Target, a STAS domain-containing protein from Cyanobacteriota: MEVKTNDYRVWYDPETATVNFQGLIRESQIADYKPLEELLEAIIAQKPPVIAMNLQELEFLNSSGMTILSRFVIGVRNKKIIQLVVRASKKIAWQNKSLANWQRLMPGITLQYE

Starting nanobody, numbered sequentially along the chain: EVQLVESGGGLVQPGGSLRLSCAASGFTFSDSVNAWYRQAPGKGRELVAGILLSGNTNYADSVKGRFTISRDNAKNTLYLQMNSLRPEDTAVYYCAAYLLSPVDGRGAFHWGQGTLVTVSS

Computed backbone of the complex, before any changes:
Amino acid sequence: MEVKTNDYRVWYDPETATVNFQGLIRESQIADYKPLEELLEAIIAQKPPVIAMNLQELEFLNSSGMTILSRFVIGVRNKKIIQLVVRASKKIAWQNKSLANWQRLMPGITLQYE
Amino acid sequence: EVQLVESGGGLVQPGGSLRLSCAASGFTFSDSVNAWYRQAPGKGRELVAGILLSGNTNYADSVKGRFTISRDNAKNTLYLQMNSLRPEDTAVYYCAAYLLSPVDGRGAFHWGQGTLVTVSS
Repeated sequence: MEVKTNDYRVWYDPETATVNFQGLIRESQIADYKPLEELLEAIIAQKPPVIAMNLQELEFLNSSGMTILSRFVIGVRNKKIIQLVVRASKKIAWQNKSLANWQRLMPGITLQYE
Repeated sequence: EVQLVESGGGLVQPGGSLRLSCAASGFTFSDSVNAWYRQAPGKGRELVAGILLSGNTNYADSVKGRFTISRDNAKNTLYLQMNSLRPEDTAVYYCAAYLLSPVDGRGAFHWGQGTLVTVSS
């Protein structure tokens, strides 16, 4: 399970329950996000007991990309049967505010900084 | 040292029951996401049941209504009660816990060695 473009890569490792995000998520057209949305929806549909989001190499996320990831967090929350772990970096500026917002949306998030 | 030790597997006739146990050492089940997985011959490992940090449980559709996951915190032991067993439940059953490293925050499942359940007439 993988989405790869010139700017970014997202892939799922079921053995570590981790969806890894790498690079610059900055598509200008919503249609270009469809493969990413489908990957994230497919992970939720498997109803794993844990999903870890590895954001430590996600250097940039535009407003449309933020919407896609926030919908994923809400989707995980709404299942109520999935523990969400977020691995983040204090070195990457967009993450501080966005992680606080996600913790408001889903208070049960386990947040880990490197 | 993290250890998970399963017990309670065996041979049972269709319609029968078994209770699997998993004793943990080196960590506390209540501080982790707990799960039972199974692997049938020639198939991949699949989730059977889980307990989240919230205490909420989930089940694979194939076992809902027949299997119950539970935990005894005083004994640090995870259980799987299996009722109305079917031949398709034949598999090696694994106890699992998802633990976060205190050093780097990475998570991984830790696994027991497995216990065999055979359902046949």

All structures and binding outcomes here are predicted from modeled complexes, not measured.

## Variant 1

In the starting design, the first incumbent, p.Leu53Ile + p.Asn58Leu + p.Arg106Tyr alters CDR2 and CDR3. Leu53 rests against target Gln83, Asn58 hydrogen-bonds to the backbone of target Ile81, and Arg106 lies against the like-charged target Arg87.

The variant should bind far less tightly than the incumbent. It cannot be placed reliably on the target, but leucine's inability to form the Asn58 side-chain hydrogen bond may outweigh any relief of charge repulsion.

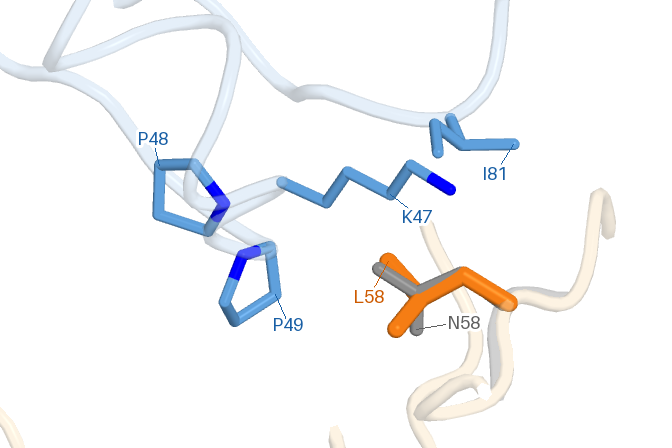
Binder p.Asn58Leu near target Pro49 and Ile81, with the old side chain gray, the new one orange and target residues blue. In every panel, a dashed line is a polar contact in that particular model; the text follows the consensus of the predictions, so the two can differ.

## Variant 2

The mutations p.Val103Gly + p.Gly107Ser + p.Phe109Trp fall in CDR3. Val103 has no stable partner, Gly107 grazes target Thr16, and Phe109 sits against target Pro49.

Following these mutations, predicted binding is essentially unaltered, and the incumbent stays. The larger Trp109 reaches target Val50 as well as Pro49, while Ser107 skims target Thr16 and Gln112. Binder Leu100 and Arg106 lose their contacts, possibly offsetting the added packing.

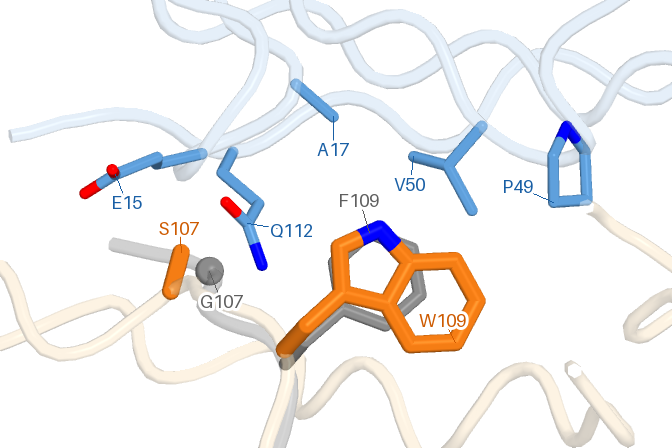
Binder p.Phe109Trp + p.Gly107Ser near target Pro49, Val50 and Gln112.

## Variant 3

In p.Leu53Val + p.Thr57Pro + p.Phe109Tyr, the outgoing Leu53 and Phe109 contact target Gln83 and Pro49, respectively, while CDR2 Thr57 brushes target Ile81.

Affinity probably sinks below the incumbent's. No dependable complex emerges to explain this, although valine shortens the reach of position 53 and proline may distort the CDR2 backbone.

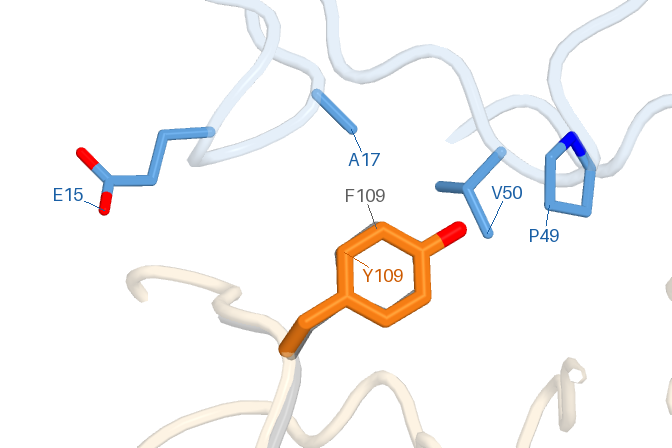
Binder p.Phe109Tyr near target Ala17, Pro49 and Val50.

## Variant 4

The set p.Leu52His + p.Asn58Ser + p.Tyr98Thr spans two loops. In CDR2, Leu52 meets target Ile81 and Ile82, and Asn58 bonds to the Ile81 backbone. CDR3 Tyr98 hydrogen-bonds to the backbone of target Thr16 and leans on target Val50.

This variant should bind much less tightly than the incumbent. Its placement is uncertain, but polar histidine may suit the isoleucines poorly, and serine and threonine may be too short to preserve the hydrogen bonds.

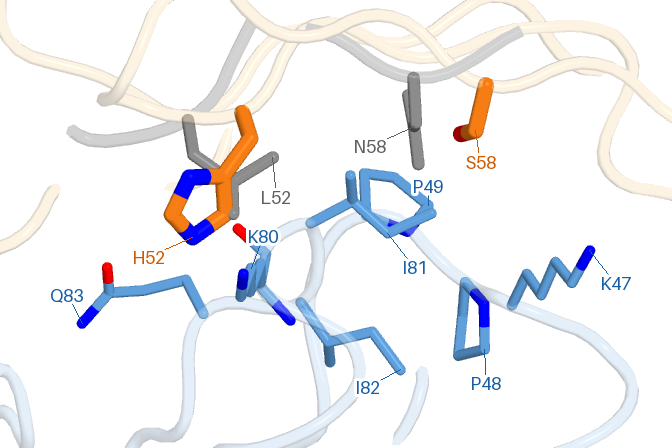
Binder p.Leu52His + p.Asn58Ser near target Ile81, Ile82 and Gln83.

## Variant 5

With p.Asn56Glu + p.Asn58Leu + p.Gly105Glu, the hydrogen-bonding partner of target Ile81 changes alongside two peripheral residues. CDR2 Asn56 grazes target Lys80, and CDR3 Gly105 skims target Arg87 and Gln112.

Following these mutations, predicted binding is greatly reduced. Although both glutamates replace residues near positive charges, no reliable complex supports a salt bridge. Loss of Asn58, shared with variants 1 and 4, is a plausible cause but is never tested alone.

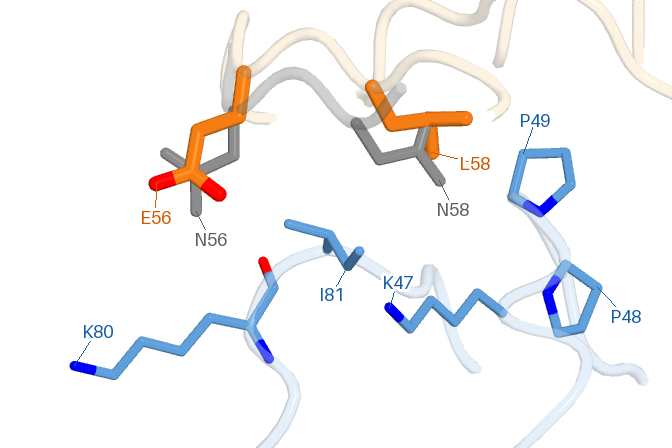
Binder p.Asn58Leu + p.Asn56Glu near target Lys80 and Ile81.

## Variant 6

The combination p.Val33Tyr + p.Leu100Tyr + p.Arg106Tyr introduces three aromatic rings. CDR1 Val33 nestles against target Val50 and Gln83, while CDR3 Leu100 and Arg106 meet target Gln112 and Arg87, respectively.

Affinity probably falls far below the incumbent's. The new contacts cannot be assigned with confidence, though tyrosine may be too bulky for the space that Val33 fills.

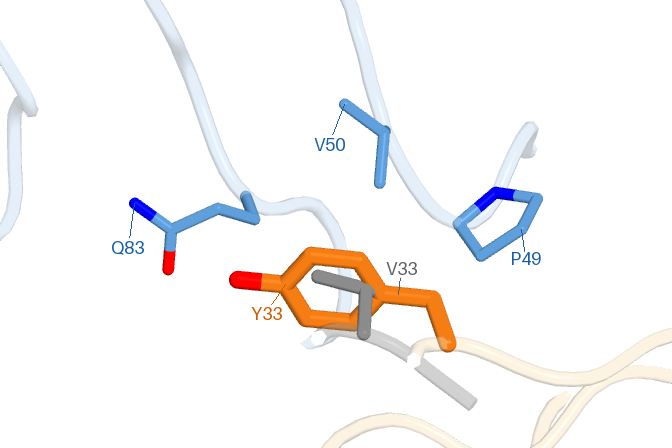
Binder p.Val33Tyr near target Pro49, Val50 and Gln83.

## Variant 7

In p.Leu53Phe + p.Leu100Ile + p.Gly105Asp, the outgoing leucines contact target Gln83 and Gln112, respectively, and Gly105 lightly touches target Arg87 and Gln112.

The variant should bind less tightly than the incumbent. Without a trustworthy placement the cause is unresolved; altered side-chain shape or lost glycine flexibility could contribute.

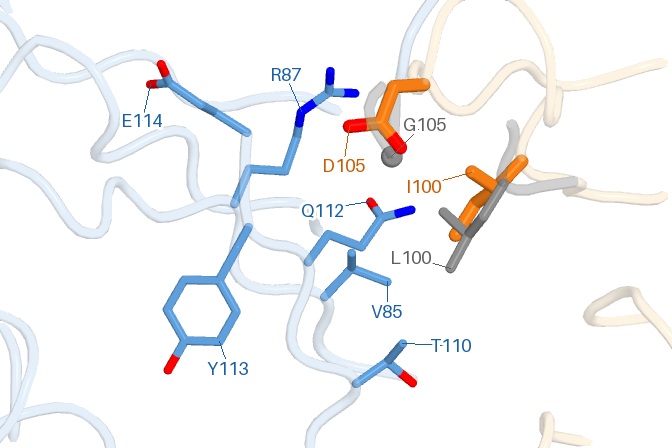
Binder p.Leu100Ile + p.Gly105Asp near target Val85, Arg87 and Gln112.

## Variant 8

The mutations p.Ser101Leu + p.Gly107Leu + p.Phe109Trp enlarge three CDR3 residues. Ser101 has no lasting contact, Gly107 brushes target Thr16, and Phe109 rests on target Pro49.

Following these mutations, predicted binding is enhanced, and the variant becomes the incumbent. Leu107 lies against target Arg87, Trp109 covers target Pro49 and Val50, and Leu101 grazes target Gln112. Binder Leu100 and Arg106 disengage, ending the like-charge pairing. Variant 2 shares both the tryptophan and these losses without improving, so the leucines may make the difference, perhaps through Leu107 meeting the nonpolar stem of Arg87.

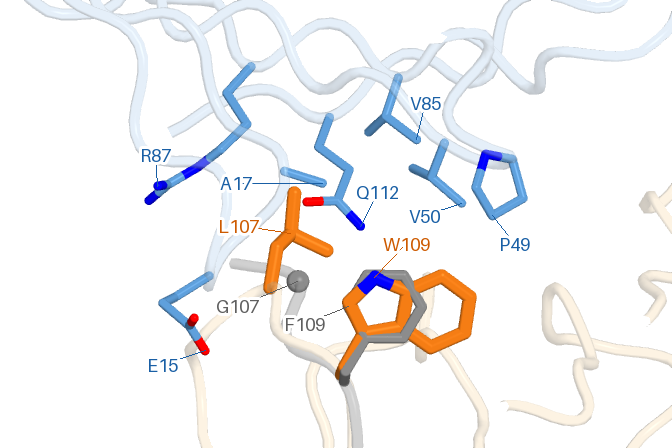
Binder p.Phe109Trp + p.Gly107Leu near target Pro49, Val50 and Arg87.

## Variant 9

The set p.Asp104Gly + p.Gly105Val + p.Ala108Arg changes three CDR3 residues that lack persistent target contacts in the new incumbent.

Affinity probably rises above the incumbent's, and all three mutations are carried forward. The Val105 backbone hydrogen-bonds to target Arg87, Gly104 skims target Arg87 and Gln112, and Arg108 brushes target Thr16. Because the new bond uses the main chain, the gain may reflect a better loop shape, possibly permitted by the relocated glycine.

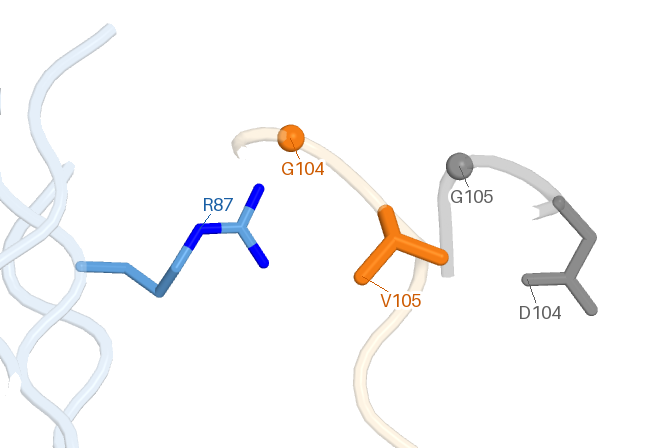
Binder p.Asp104Gly + p.Gly105Val near target Arg87, with the old binder superimposed on the new pose.

## Variant 10

Within CDR3, p.Val103Pro + p.Leu107Ser + p.Trp109Phe replaces Val103, now against target Gln112; Leu107, against target Arg87; and Trp109, over target Pro49 and Val50.

The variant should bind far less tightly than the incumbent. Pro103 meets target Glu114, and Ser107 makes only glancing contacts. Phe109 keeps the tryptophan's partners and adds target Ala17 and a backbone bond with target Glu15. Elsewhere, binder Asn56 and Leu100 lose hydrogen bonds while Tyr98 and Leu101 gain them. The added contacts apparently fail to compensate, perhaps because nonpolar bulk is lost at 107 and 109.

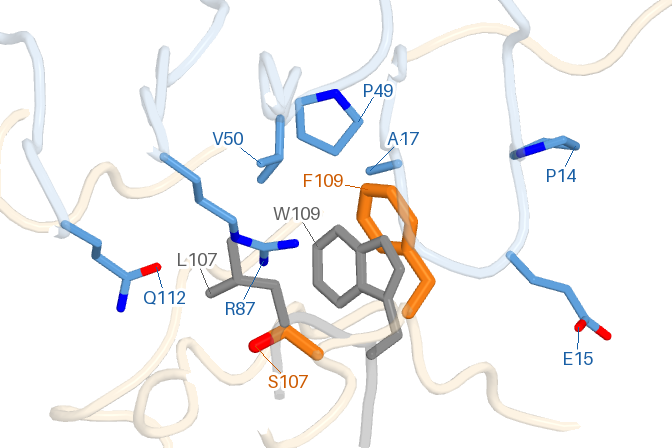
Binder p.Trp109Phe + p.Leu107Ser near target Glu15, Pro49, Val50 and Arg87.

## Variant 11

In p.Asn58Ser + p.Tyr98Leu + p.Leu107Tyr, the outgoing Asn58 rests on target Ile81 and Leu107 on target Arg87. Tyr98 contacts target Thr16, Ala17 and Val50 and bonds to the Thr16 backbone.

Following these mutations, predicted binding is sharply reduced. No well-defined complex results. As in variant 4, both Asn58 and Tyr98 are replaced, and losing the tyrosine's ring and hydroxyl may remove an anchor.

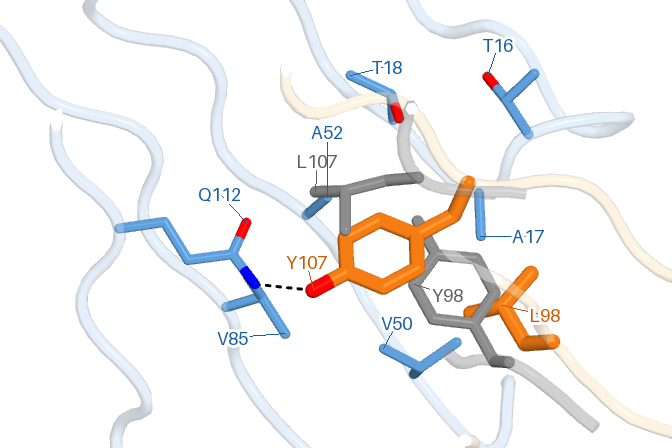
Binder p.Leu107Tyr + p.Tyr98Leu near target Thr16, Ala17, Val50 and Val85.

## Variant 12

The combination p.Leu52Ser + p.Leu53Lys + p.Leu107Ile exchanges three leucines. Leu52 touches target Pro49, Ile81 and Ile82; Leu53 meets target Gln83, also bonding to it through its own backbone; and Leu107 contacts target Arg87.

Affinity probably drops far below the incumbent's. The binding geometry is uncertain, but a small polar residue and a charged one plausibly strip CDR2 of its nonpolar contact surface.

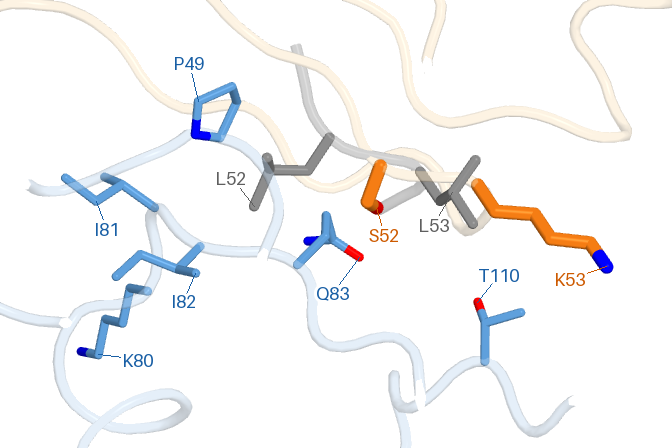
Binder p.Leu52Ser + p.Leu53Lys near target Ile81, Ile82 and Gln83.

## Variant 13

The mutations p.Thr28Ser + p.Leu99Pro + p.Leu100Val involve CDR1 and CDR3. Thr28 and Leu99 have no consistent partners, whereas Leu100 rests on target Val85 and bonds through its backbone to target Gln112.

The variant should bind more tightly than the incumbent, which it replaces. Val100 retains those interactions and, with Leu101, reaches target Thr110. The backbones of binder Pro102 and Gly104 gain bonds to Gln112, although CDR2 loses its contact with target Pro49 and its bond to target Gln83. Proline and β-branched valine may hold CDR3 against the target strand, but neither is tested separately.

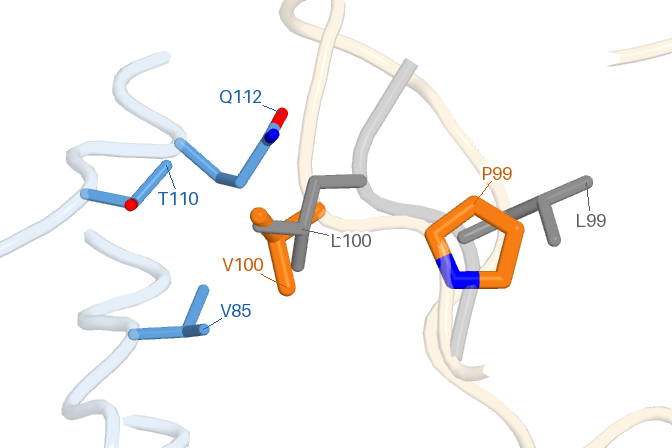
Binder p.Leu100Val + p.Leu99Pro near target Val85, Thr110 and Gln112.

## Variant 14

In p.Asn56Gln + p.Pro102Leu + p.Leu107Glu, the outgoing Asn56 bonds to the backbone of target Lys80, the Pro102 backbone bonds to target Gln112, and Leu107 lies across target Val85 and Arg87.

Following these mutations, predicted binding is greatly reduced. Gln56 keeps its bond, and Glu107 forms a salt bridge with Arg87 and a hydrogen bond to Gln112. However, the packing of 107 against Val85 disappears, as do the backbone bonds from binder positions 102 and 104. Loop fit and nonpolar contact may matter more here than charge pairing.

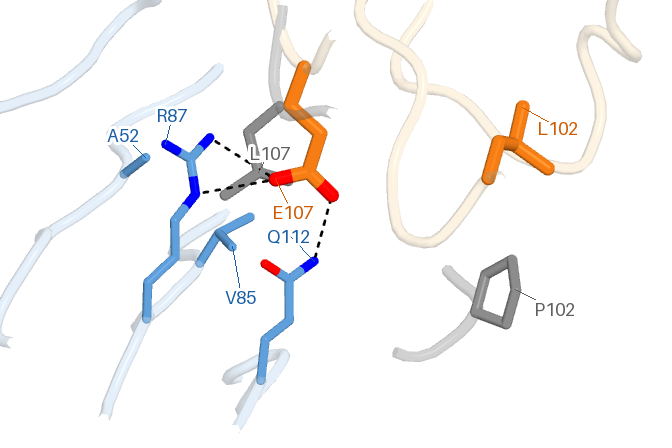
Binder p.Leu107Glu + p.Pro102Leu near target Val85, Arg87 and Gln112.

## Variant 15

The set p.Leu52Tyr + p.Tyr98Leu + p.Leu107Asp alters three contact sites. Leu52 meets target Ile81, Ile82 and Gln83; Tyr98 engages target Thr16, Ala17 and Val50; and Leu107 covers target Val85 and Arg87.

Affinity probably sinks far below the incumbent's. No credible placement reveals why, but the result matches the other variants that remove Tyr98 or replace Leu107 with a polar residue.

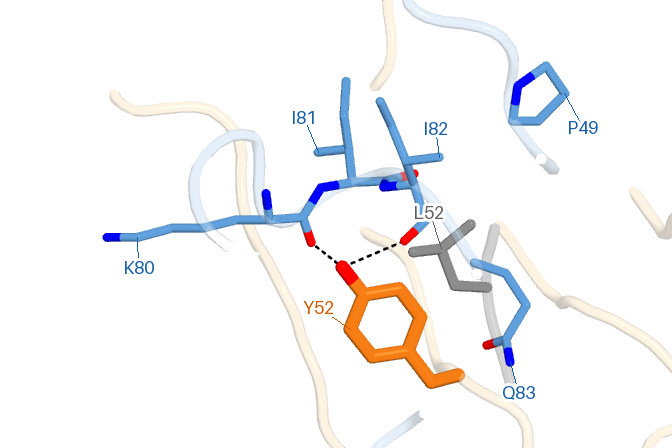
Binder p.Leu52Tyr near target Ile81, Ile82 and Gln83.

## Variant 16

With p.Asn56Arg + p.Leu101Ile + p.Gly104Lys, two positive charges enter the binder. Asn56 bonds to the backbone of target Lys80, Leu101 touches target Thr110, and the Gly104 backbone bonds to target Gln112.

The variant should bind less tightly than the incumbent. Arg56 preserves its bond and also lies along Lys80, but Ile101 disengages, and binder positions 102 and 104 lose their bonds to Gln112. The CDR3 mutations may disturb a conformation that relies on glycine at 104 or leucine's shape at 101.

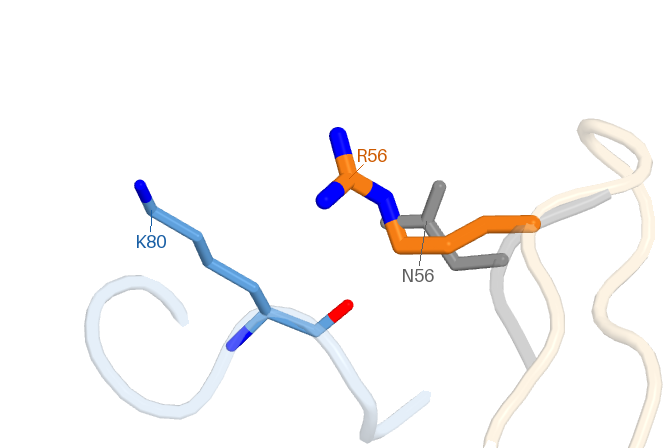
Binder p.Asn56Arg near target Lys80.

## Final design and target preferences

The best design overall is variant 13: EVQLVESGGGLVQPGGSLRLSCAASGFSFSDSVNAWYRQAPGKGRELVAGILLSGNTNYADSVKGRFTISRDNAKNTLYLQMNSLRPEDTAVYYCAAYPVLPVGVRLRWHWGQGTLVTVSS

It accumulates the mutations of variants 8, 9 and 13, namely p.Thr28Ser + p.Leu99Pro + p.Leu100Val + p.Ser101Leu + p.Asp104Gly + p.Gly105Val + p.Gly107Leu + p.Ala108Arg + p.Phe109Trp. It is predicted to bind far better than the starting nanobody, and its interface is modeled with confidence.

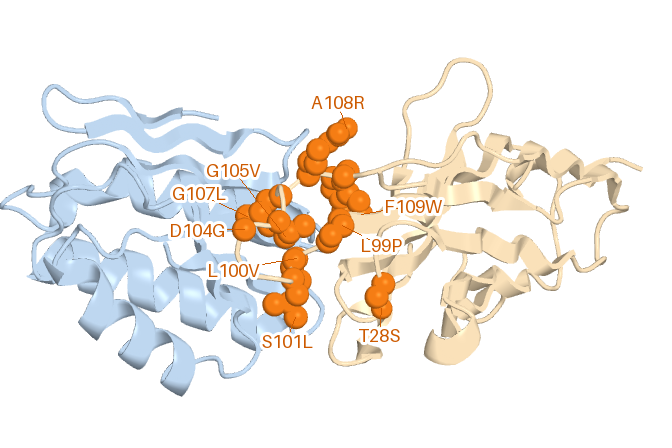
The final complex, with the target pale blue, the binder pale orange and side chains that differ from the start as orange spheres.

The predictions favor a largely nonpolar binding surface supported by hydrogen bonds involving the backbone. Around target Pro49 and Val50, they favor compact Val33, framework Leu47 and aromatic Tyr98 and Trp109, with the tyrosine also bonding to target Thr16. Along target Lys80 to Gln83, they favor keeping binder leucines at 52 and 53 and asparagines at 56 and 58. The target strands bearing Val85, Arg87, Thr110 and Gln112 are best matched by aliphatic binder residues at 100, 101 and 107, with Pro102 and Gly104 presenting their backbones to Gln112.

Because mutations come in groups, preferences at single positions remain inferences. With that caveat, the predictions favor avoiding a bulky ring at 33, polar replacements for the CDR2 leucines, loss of Asn58 or Tyr98, and changes that pull CDR3 away from target Gln112. At 107 they favor leucine over a small polar or acidic side chain, even one that forms a salt bridge with target Arg87.